What a BadM/Rrf2 family regulator asks of a nanobody

The target is a transcriptional regulator of the BadM/Rrf2 family from Candidatus Kryptonia, and the sequence shown may be one domain of it.

Target sequence: MPALLSKTTEYGIRAVLYIALNSSKYITTKEIAKELKIPKHFLAKVIQKLVRSKIIYSRRGRNGGFVLRKSPDKLKIIDVVLALEGDELFKKCVLGLPNCSDENPCSVHQNWSVIREQIKQMLSERTLKELLDGEVRI

Starting nanobody, the first reference: QVQLQESGGGLVQPGGSLRLSCAASGSLSLFNAMGWYRQAPGKQRELVAAINYSGRTKYADSVKGRFTISRDNAKNTVYLQMNSLKPEDTAVYYCTARSIVFGGNYWGQGTQVTVSS

Co-folded model of the target and the binder:
């Protein structure tokens, strides 16, 4: 099964969750890269997209860094995913055929459409706060 | 990398109190939940108490009303206040934490609590 989410989105989700866990502080790219073990140059590109998409807010200066632009109870995983993957993510076919679509399906498209919609629903159901408040696995 | 260090265990008489502490290394948190498990000799490890990101708590039935979990985010530390201790509370107590960022649980080395006359 092909990966739905890019490396950019994986790192972006982890970065956003880390910022949320430490929401009392502005957190720098350097700190995020160190703690999450993400290459700093790659993370910088991810962070830039998150700022442009208004998922996070950037403050310049010596004590600057990043914070969430919205409260965790108003931000959903789907918002981060769409900011990083773009609006075509849930429209493309799994085989990547250029003319395959809901209107012009390939041989596996119907099965993929069901799975894709379930993935979209899953990502839309929870706020970041609900994810962070998830029970400790016992 | 990240380490959990327990402290505050020891020997105490029945009816006494102890306060366990668990400090996570570093000043920034990777953890959305922290808590305590215990294991008595010959028994399975069991959850004692947990506290999540918003401060919601969960307790084993056997300790409700006697134990209180709390956390200090500025110190990256979780505490377990244990009051009205009983001999059946005797166990090794383990700090545990869950990272939503990396997945999985982190464990301390454990601290012995002994409740005995």
């Amino acid at each position: 099964m092909p990966a739905l989410l890019s490396k950019t989105t994986e790192y972006g989700i982890r970065a956003v969750l880390y910022i949320a866990l430490n929401s009392s502080k502005y957190i720098t790219t350097k700190e995020i890269a160190k703690e999450l073990k993400i290459p700093k140059h790659f993370l910088a590109k991810v962070i830039q997209k998150l700022v442009r998409s208004k998922i996070i807010y950037s403050r310049r200066g010596r004590n600057g860094g990043f914070v969430l632009r919205k409260s965790p109870d108003k931000l959903k995983i789907i918002d981060v995913v769409l900011a990083l993957e773009g609006d075509e993510l849930f429209k493309k076919c799994v085989l990547g055929l250029p003319n395959c679509s809901d209107e012009n399906p390939c041989s596996v498209h119907q099965n993929w459409s069901v799975i894709r919609e379930q993935i979209k629903q899953m990502l839309s159901e929870r706020t970041l706060k609900e994810l962070l408040d998830g029970e400790v696995r016992i | 990398q990240v380490q959990l260090q327990e402290s505050g265990g020891g020997l105490v008489q029945p009816g006494g109190s102890l306060r366990l502490s668990c400090a996570a290394s570093g000043s920034l948190s990777l953890f959305n939940a922290m808590g305590w498990y215990r294991q008595a000799p010959g028994k399975q490890r069991e959850l004692v108490a947990a506290i999540n990101y918003s401060g919601r708590t969960k307790y084993a039935d056997s300790v409700k009303g006697r134990f209180t979990i709390s956390r200090d985010n500025a110190k990256n530390t979780v505490y377990l206040q244990m009051n009205s201790l009983k001999p059946e509370d005797t166990a090794v107590y383990y700090c545990t934490a869950r990272s939503i960022v990396f997945g999985g649980n982190y464990w301390g080395q454990g601290t012995q609590v002994t409740v005995s006359s």

Both the interfaces and the binding outcomes described here were computed from modelled structures, not measured. Residues are numbered sequentially along each chain.

The first round paired Y53M with F102I. In the starting binder, Y53 in CDR2 packed on the target's L21 and L132 and hydrogen-bonded to the backbone of A20. F102 in CDR3 lay against the target's R14 and L36. Following Y53M + F102I, the target was predicted to be bound worse than by the reference, which stayed in place. M53 kept only L21 and I102 only L36, while N52 and S54 of the binder lost hydrogen bonds to D133. Giving up two aromatic side chains probably cost contact area, though the pair cannot be split.

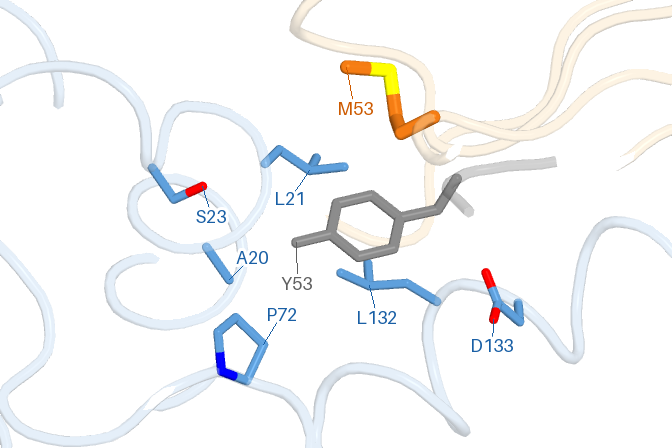
Close-up of the binder's Y53M edit with target residues A20, L21, L132 and D133; the old side chain is gray, the new one orange and the target's residues blue. Throughout, dashed lines are the polar contacts of just the one model drawn; the discussion ignores those that don't recur across predictions.

The second round changed two neighbors in CDR3, I100V + V101R. I100 packed on the target's L17 and L131. V101 sat against L17 and L36, and its backbone hydrogen-bonded to R14. In this model, I100V + V101R appeared to leave the binder far worse at binding the target, and the reference did not change. Neither new side chain could be placed with confidence. A likely reason is that R101 brought a positive charge to a greasy patch that also has the target's own R14 beside it.

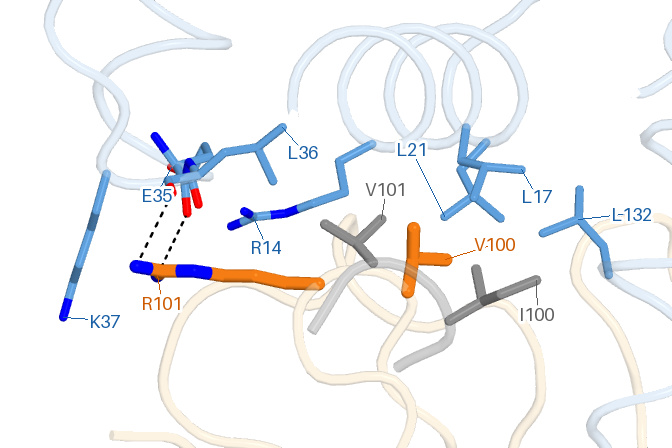
Close-up of the binder's I100V + V101R edits with target residues R14, L17, L36 and L132.

Next came L30F in CDR1, where L30 packed on the target's Y18. Against the target, the L30F form was predicted to perform worse than the reference, so L30 was kept. F30 turned up against L21 and L132 instead, and the whole pose shifted. N32 lost its packing on L132, Y53 lost its hydrogen bond to A20, and N52 traded its bond to the backbone of D133 for one to G134. The larger ring was probably too bulky to fit without moving its neighbors.

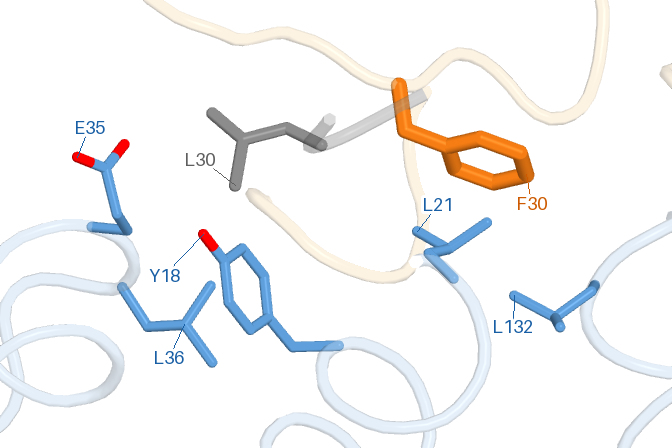
Close-up of the binder's L30F edit with target residues Y18, L21, E35 and L132.

The fourth round joined N32F in CDR1 to N52H in CDR2. N32 packed on the target's L132 and its side chain hydrogen-bonded to that residue's backbone; N52 did the same with D133. Following N32F + N52H, the target was expected to be bound worse than by the reference, and neither edit was carried forward. The binder settled in a different pose, with F32 on L131 and H52 on L132 and V136. Phenylalanine has no polar group in its side chain to replace the asparagine's hydrogen bond, which may be part of the cost, but the two edits were not separated here.

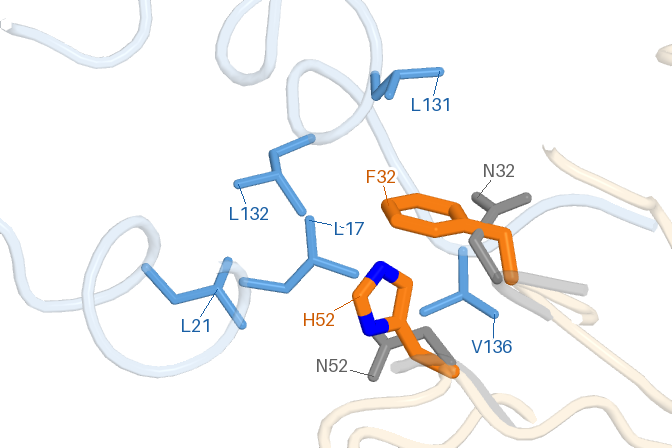
Close-up of the binder's N32F + N52H edits with target residues L131, L132 and V136, the old binder laid onto the new pose.

Round five tried A33R + R98N. A33, in CDR1, packed on the target's V136. R98, in CDR3, made only slight contact with V136 and R137. In this model, A33R + R98N appeared to leave the binder worse at binding the target, and the reference stood. R33 did gain a hydrogen bond to the backbone of E135, but N98 had no steady contact and N52 lost its bond to D133. A long, charged side chain in place of a tiny one may have crowded this spot, though R98N could also have contributed.

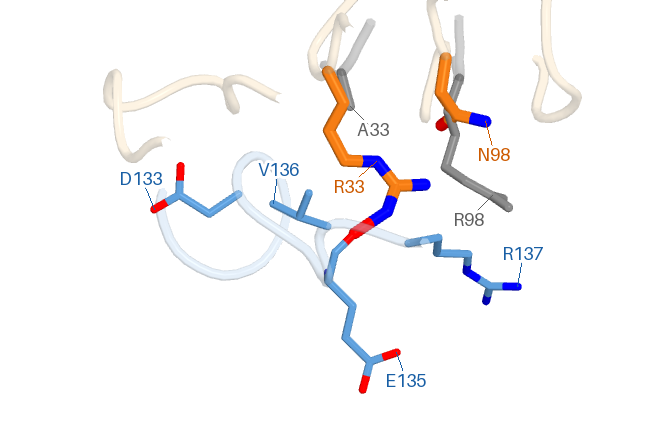
Close-up of the binder's A33R + R98N edits with target residues D133, E135, V136 and R137.

The sixth round made I100V alone, in the CDR3 position that packed on the target's L17 and L131. Against the target, the I100V form was predicted to perform better than the reference, and it became the new one. V100 kept L17 but let go of L131. Elsewhere, S29 gained a hydrogen bond and packing with Y18, and L30 reached E35, while N52 lost its contacts with D133 and Y53 its bond to A20. The smaller side chain may have let CDR1 sit closer, but the mixed contacts do not settle it. The result does make V101R the likelier culprit in round two.

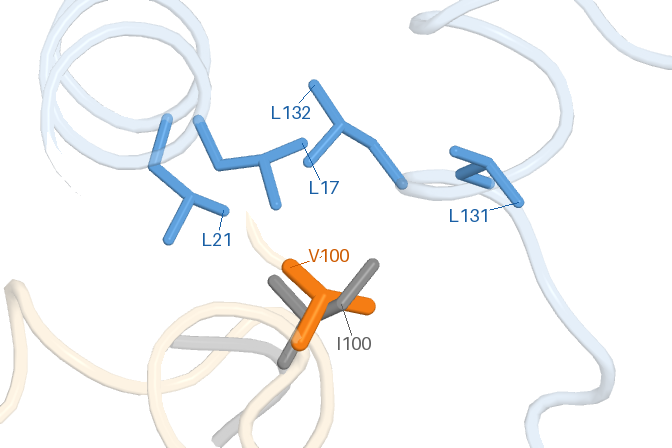
Close-up of the binder's I100V edit with target residues L17, L21, L131 and L132.

Round seven was V101L. In the new reference, V101 in CDR3 packed on the target's L17, Y18 and L36. Following V101L, the target was predicted to be bound worse than by the reference, so V101 remained. L101 actually touched more, adding R14 and L21, but the neighboring F102 lost its packing on L36. The longer side chain probably took room that F102 had been using.

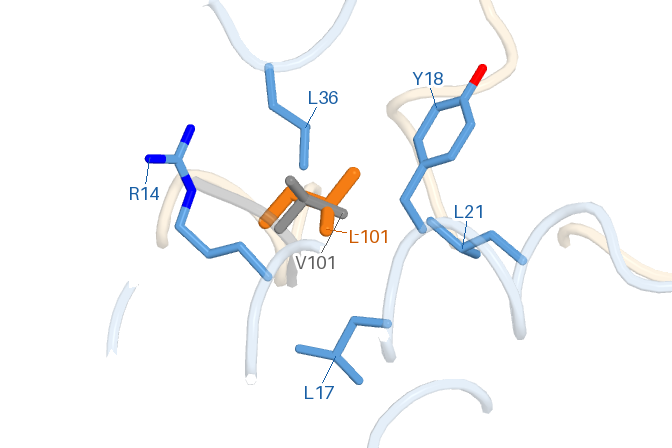
Close-up of the binder's V101L edit with target residues R14, L17, Y18, L21 and L36.

The eighth round combined L30V in CDR1 with R98H in CDR3. L30 packed on the target's Y18 and E35, while R98 only grazed G134 and E135. In this model, L30V + R98H appeared to leave the binder better at binding the target, and both edits entered the reference. V30 held on to Y18 and dropped E35; H98 made only a faint contact with E135. Valine's smaller nonpolar side chain may suit the space beside Y18, but the contacts do not show which edit brought the gain.

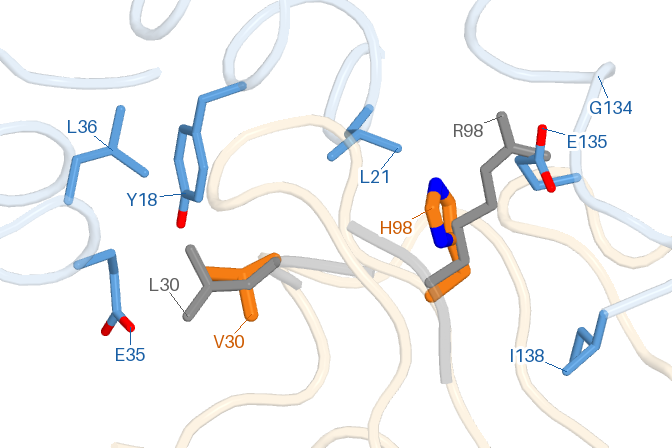
Close-up of the binder's L30V + R98H edits with target residues Y18, E35, G134 and E135.

Round nine returned to CDR1 with N32I. N32 still packed on the target's L132 and hydrogen-bonded to its backbone. Against the target, the N32I form was predicted to perform far worse than the reference, which was kept. I32 packed on L131 in a different pose. Isoleucine cannot make the side-chain hydrogen bond that asparagine made, and here no second edit shares the blame.

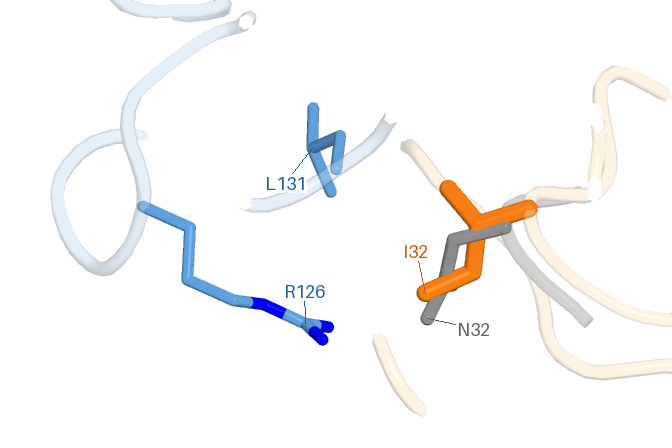
Close-up of the binder's N32I edit with target residues R126 and L131, the old binder laid onto the new pose.

Round ten was Y53H in CDR2, where Y53 packed on the target's L21 and L132. Following Y53H, the target was expected to be bound about as well as by the reference, and Y53 was retained. H53 packed on the same two leucines, although V30 lost its packing on Y18. Histidine is also aromatic, which may be why it could stand in for tyrosine.

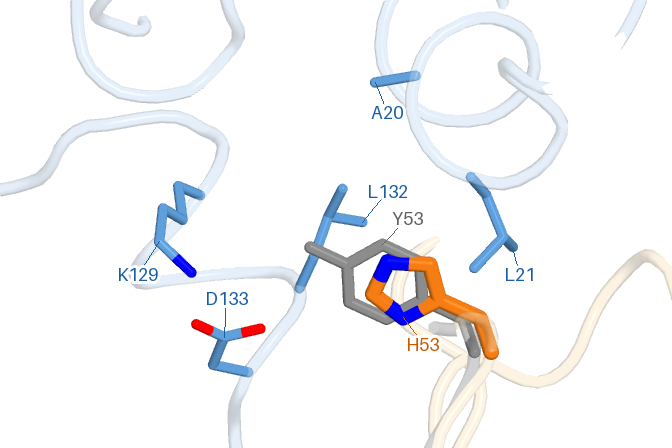
Close-up of the binder's Y53H edit with target residues A20, L21, L132 and D133.

In round eleven the edit was S27I, at a CDR1 position that made only marginal contact with the target's E35. In this model, S27I appeared to leave the binder far worse at binding the target, and S27 stayed. I27 packed on E35, while S29 lost its packing on Y18. A greasy side chain against a charged glutamate is a poor match, which probably counted for more than the added contact.

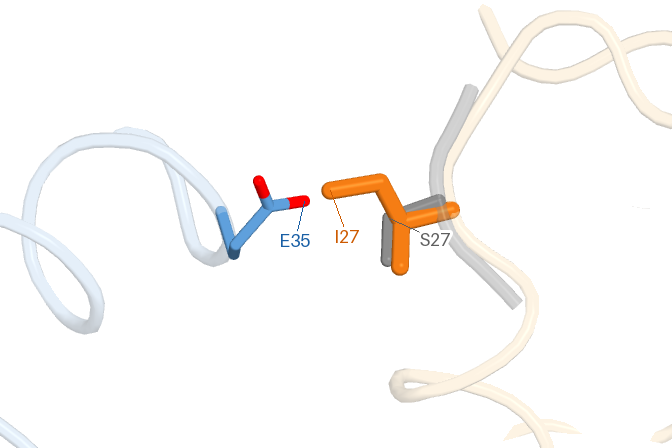
Close-up of the binder's S27I edit with target residue E35.

Round twelve paired V30L with V100I. V30 packed on the target's Y18 and V100 on L17. Against the target, the V30L + V100I form was predicted to perform worse than the reference, so both valines stayed. L30 kept Y18, I100 added L131 and L132, and L28 picked up Y18, N22 and K25, but S29 lost both its hydrogen bond to Y18 and its packing there. The bulkier pair may have pushed S29 away, though the round cannot say which edit mattered.

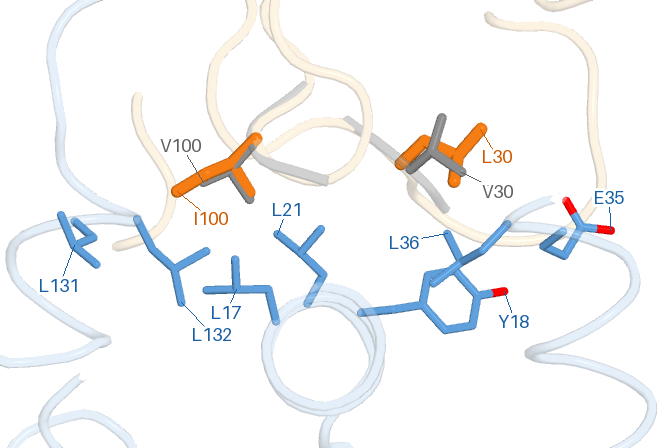
Close-up of the binder's V30L + V100I edits with target residues L17, Y18, L131 and L132.

Round thirteen joined R56Y in CDR2 to F102D in CDR3. R56 sat near the target's K129, two positive charges close together, and F102 packed on L36. Following R56Y + F102D, the target was predicted to be bound far worse than by the reference, which did not change. Neither Y56 nor D102 could be placed reliably. Putting a charged aspartate where an aromatic ring met a leucine is a likely cause, but R56Y was not tested apart from it.

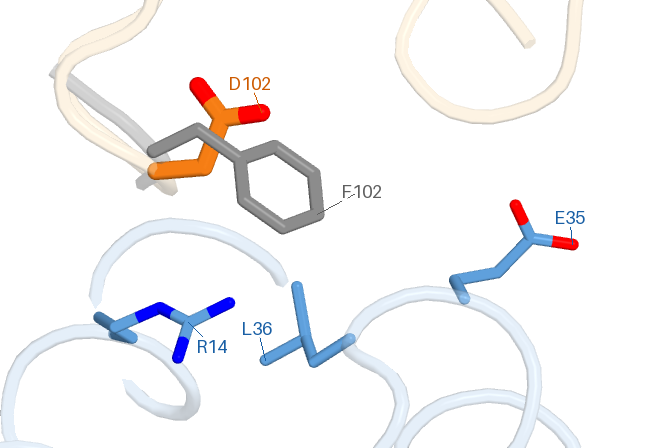
Close-up of the binder's F102D edit with target residues R14, E35 and L36.

Round fourteen tried T96S + V100I, both in CDR3. T96 just brushed the target's I138, and V100 packed on L17. In this model, T96S + V100I appeared to leave the binder no better or worse at binding the target, and the reference was kept. S96 made a slight contact with V136, I100 packed on L17 and L131, and V30 lost Y18. Both swaps are between similar side chains, which fits a small net effect.

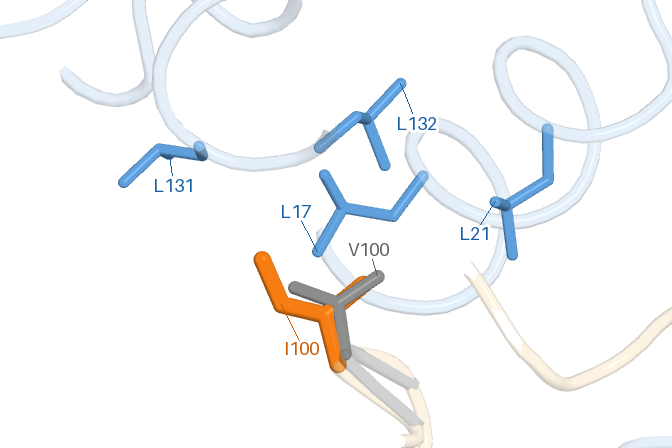
Close-up of the binder's V100I edit with target residues L17, L21, L131 and L132.

Round fifteen made F102D alone, again removing the ring that packed on the target's L36. Against the target, the F102D form was predicted to perform far worse than the reference, and F102 stayed. D102 made only slight contact with R14, even though A33 gained packing on V136 and Y53 regained its bond to the backbone of A20. Any attraction between aspartate and the positive R14 apparently did not make up for the lost nonpolar packing.

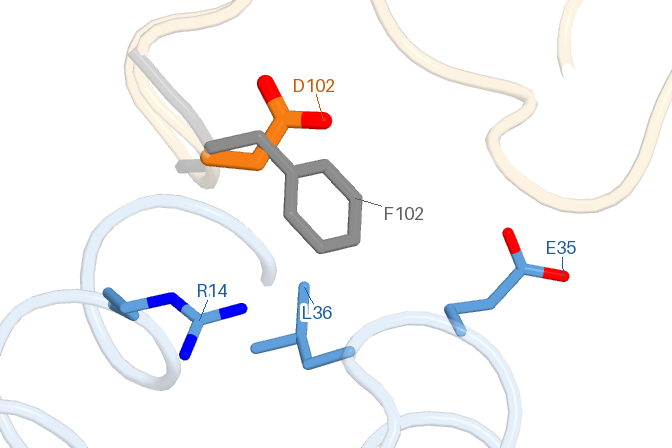
Close-up of the binder's F102D edit with target residues R14, E35 and L36.

The best design overall was the reference left by round eight, which carries L30V, R98H and I100V. It was predicted to bind far better than the starting nanobody, with moderate confidence in its modelled interface.

Final design: QVQLQESGGGLVQPGGSLRLSCAASGSLSVFNAMGWYRQAPGKQRELVAAINYSGRTKYADSVKGRFTISRDNAKNTVYLQMNSLKPEDTAVYYCTAHSVVFGGNYWGQGTQVTVSS

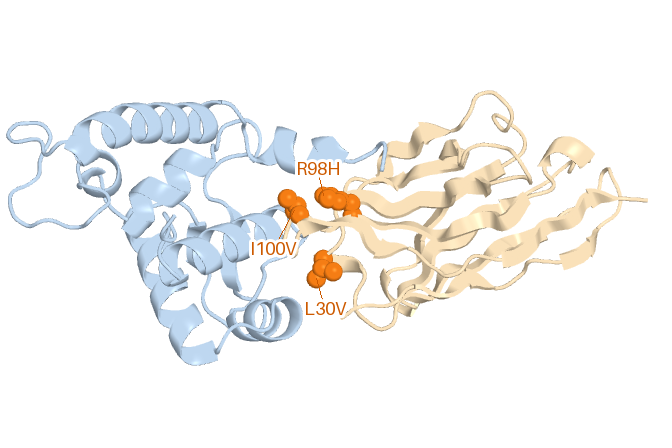
The whole final complex, with the target in pale blue, the binder in pale orange and the side chains that differ from the start as orange spheres.

What does this target want from a binder? The predictions favor a nonpolar CDR3 tip against L17, Y18 and L36. Position 101 suited valine: leucine was worse, and arginine probably much worse. Position 102 favored phenylalanine and tolerated aspartate very poorly; isoleucine was tried only alongside Y53M, in a losing pair. At position 100, valine beat isoleucine once, but a later return to isoleucine, made with T96S, cost nothing clear, so that preference is modest.

In CDR1, N32 should keep its polar side chain, which bonds to the backbone of L132; both nonpolar replacements lost, one of them on its own. Position 30, beside Y18, seems to favor a small nonpolar residue. Phenylalanine was worse there, while the evidence for valine over leucine comes only from paired edits. S27, near E35, should not become greasy, and a large charged residue at 33 looks risky, though it was tested only with R98N. In CDR2, an aromatic residue at 53 suits L21 and L132, with tyrosine and histidine about equal. The value of H98 and the role of R56 remain open, since neither position was tested by itself.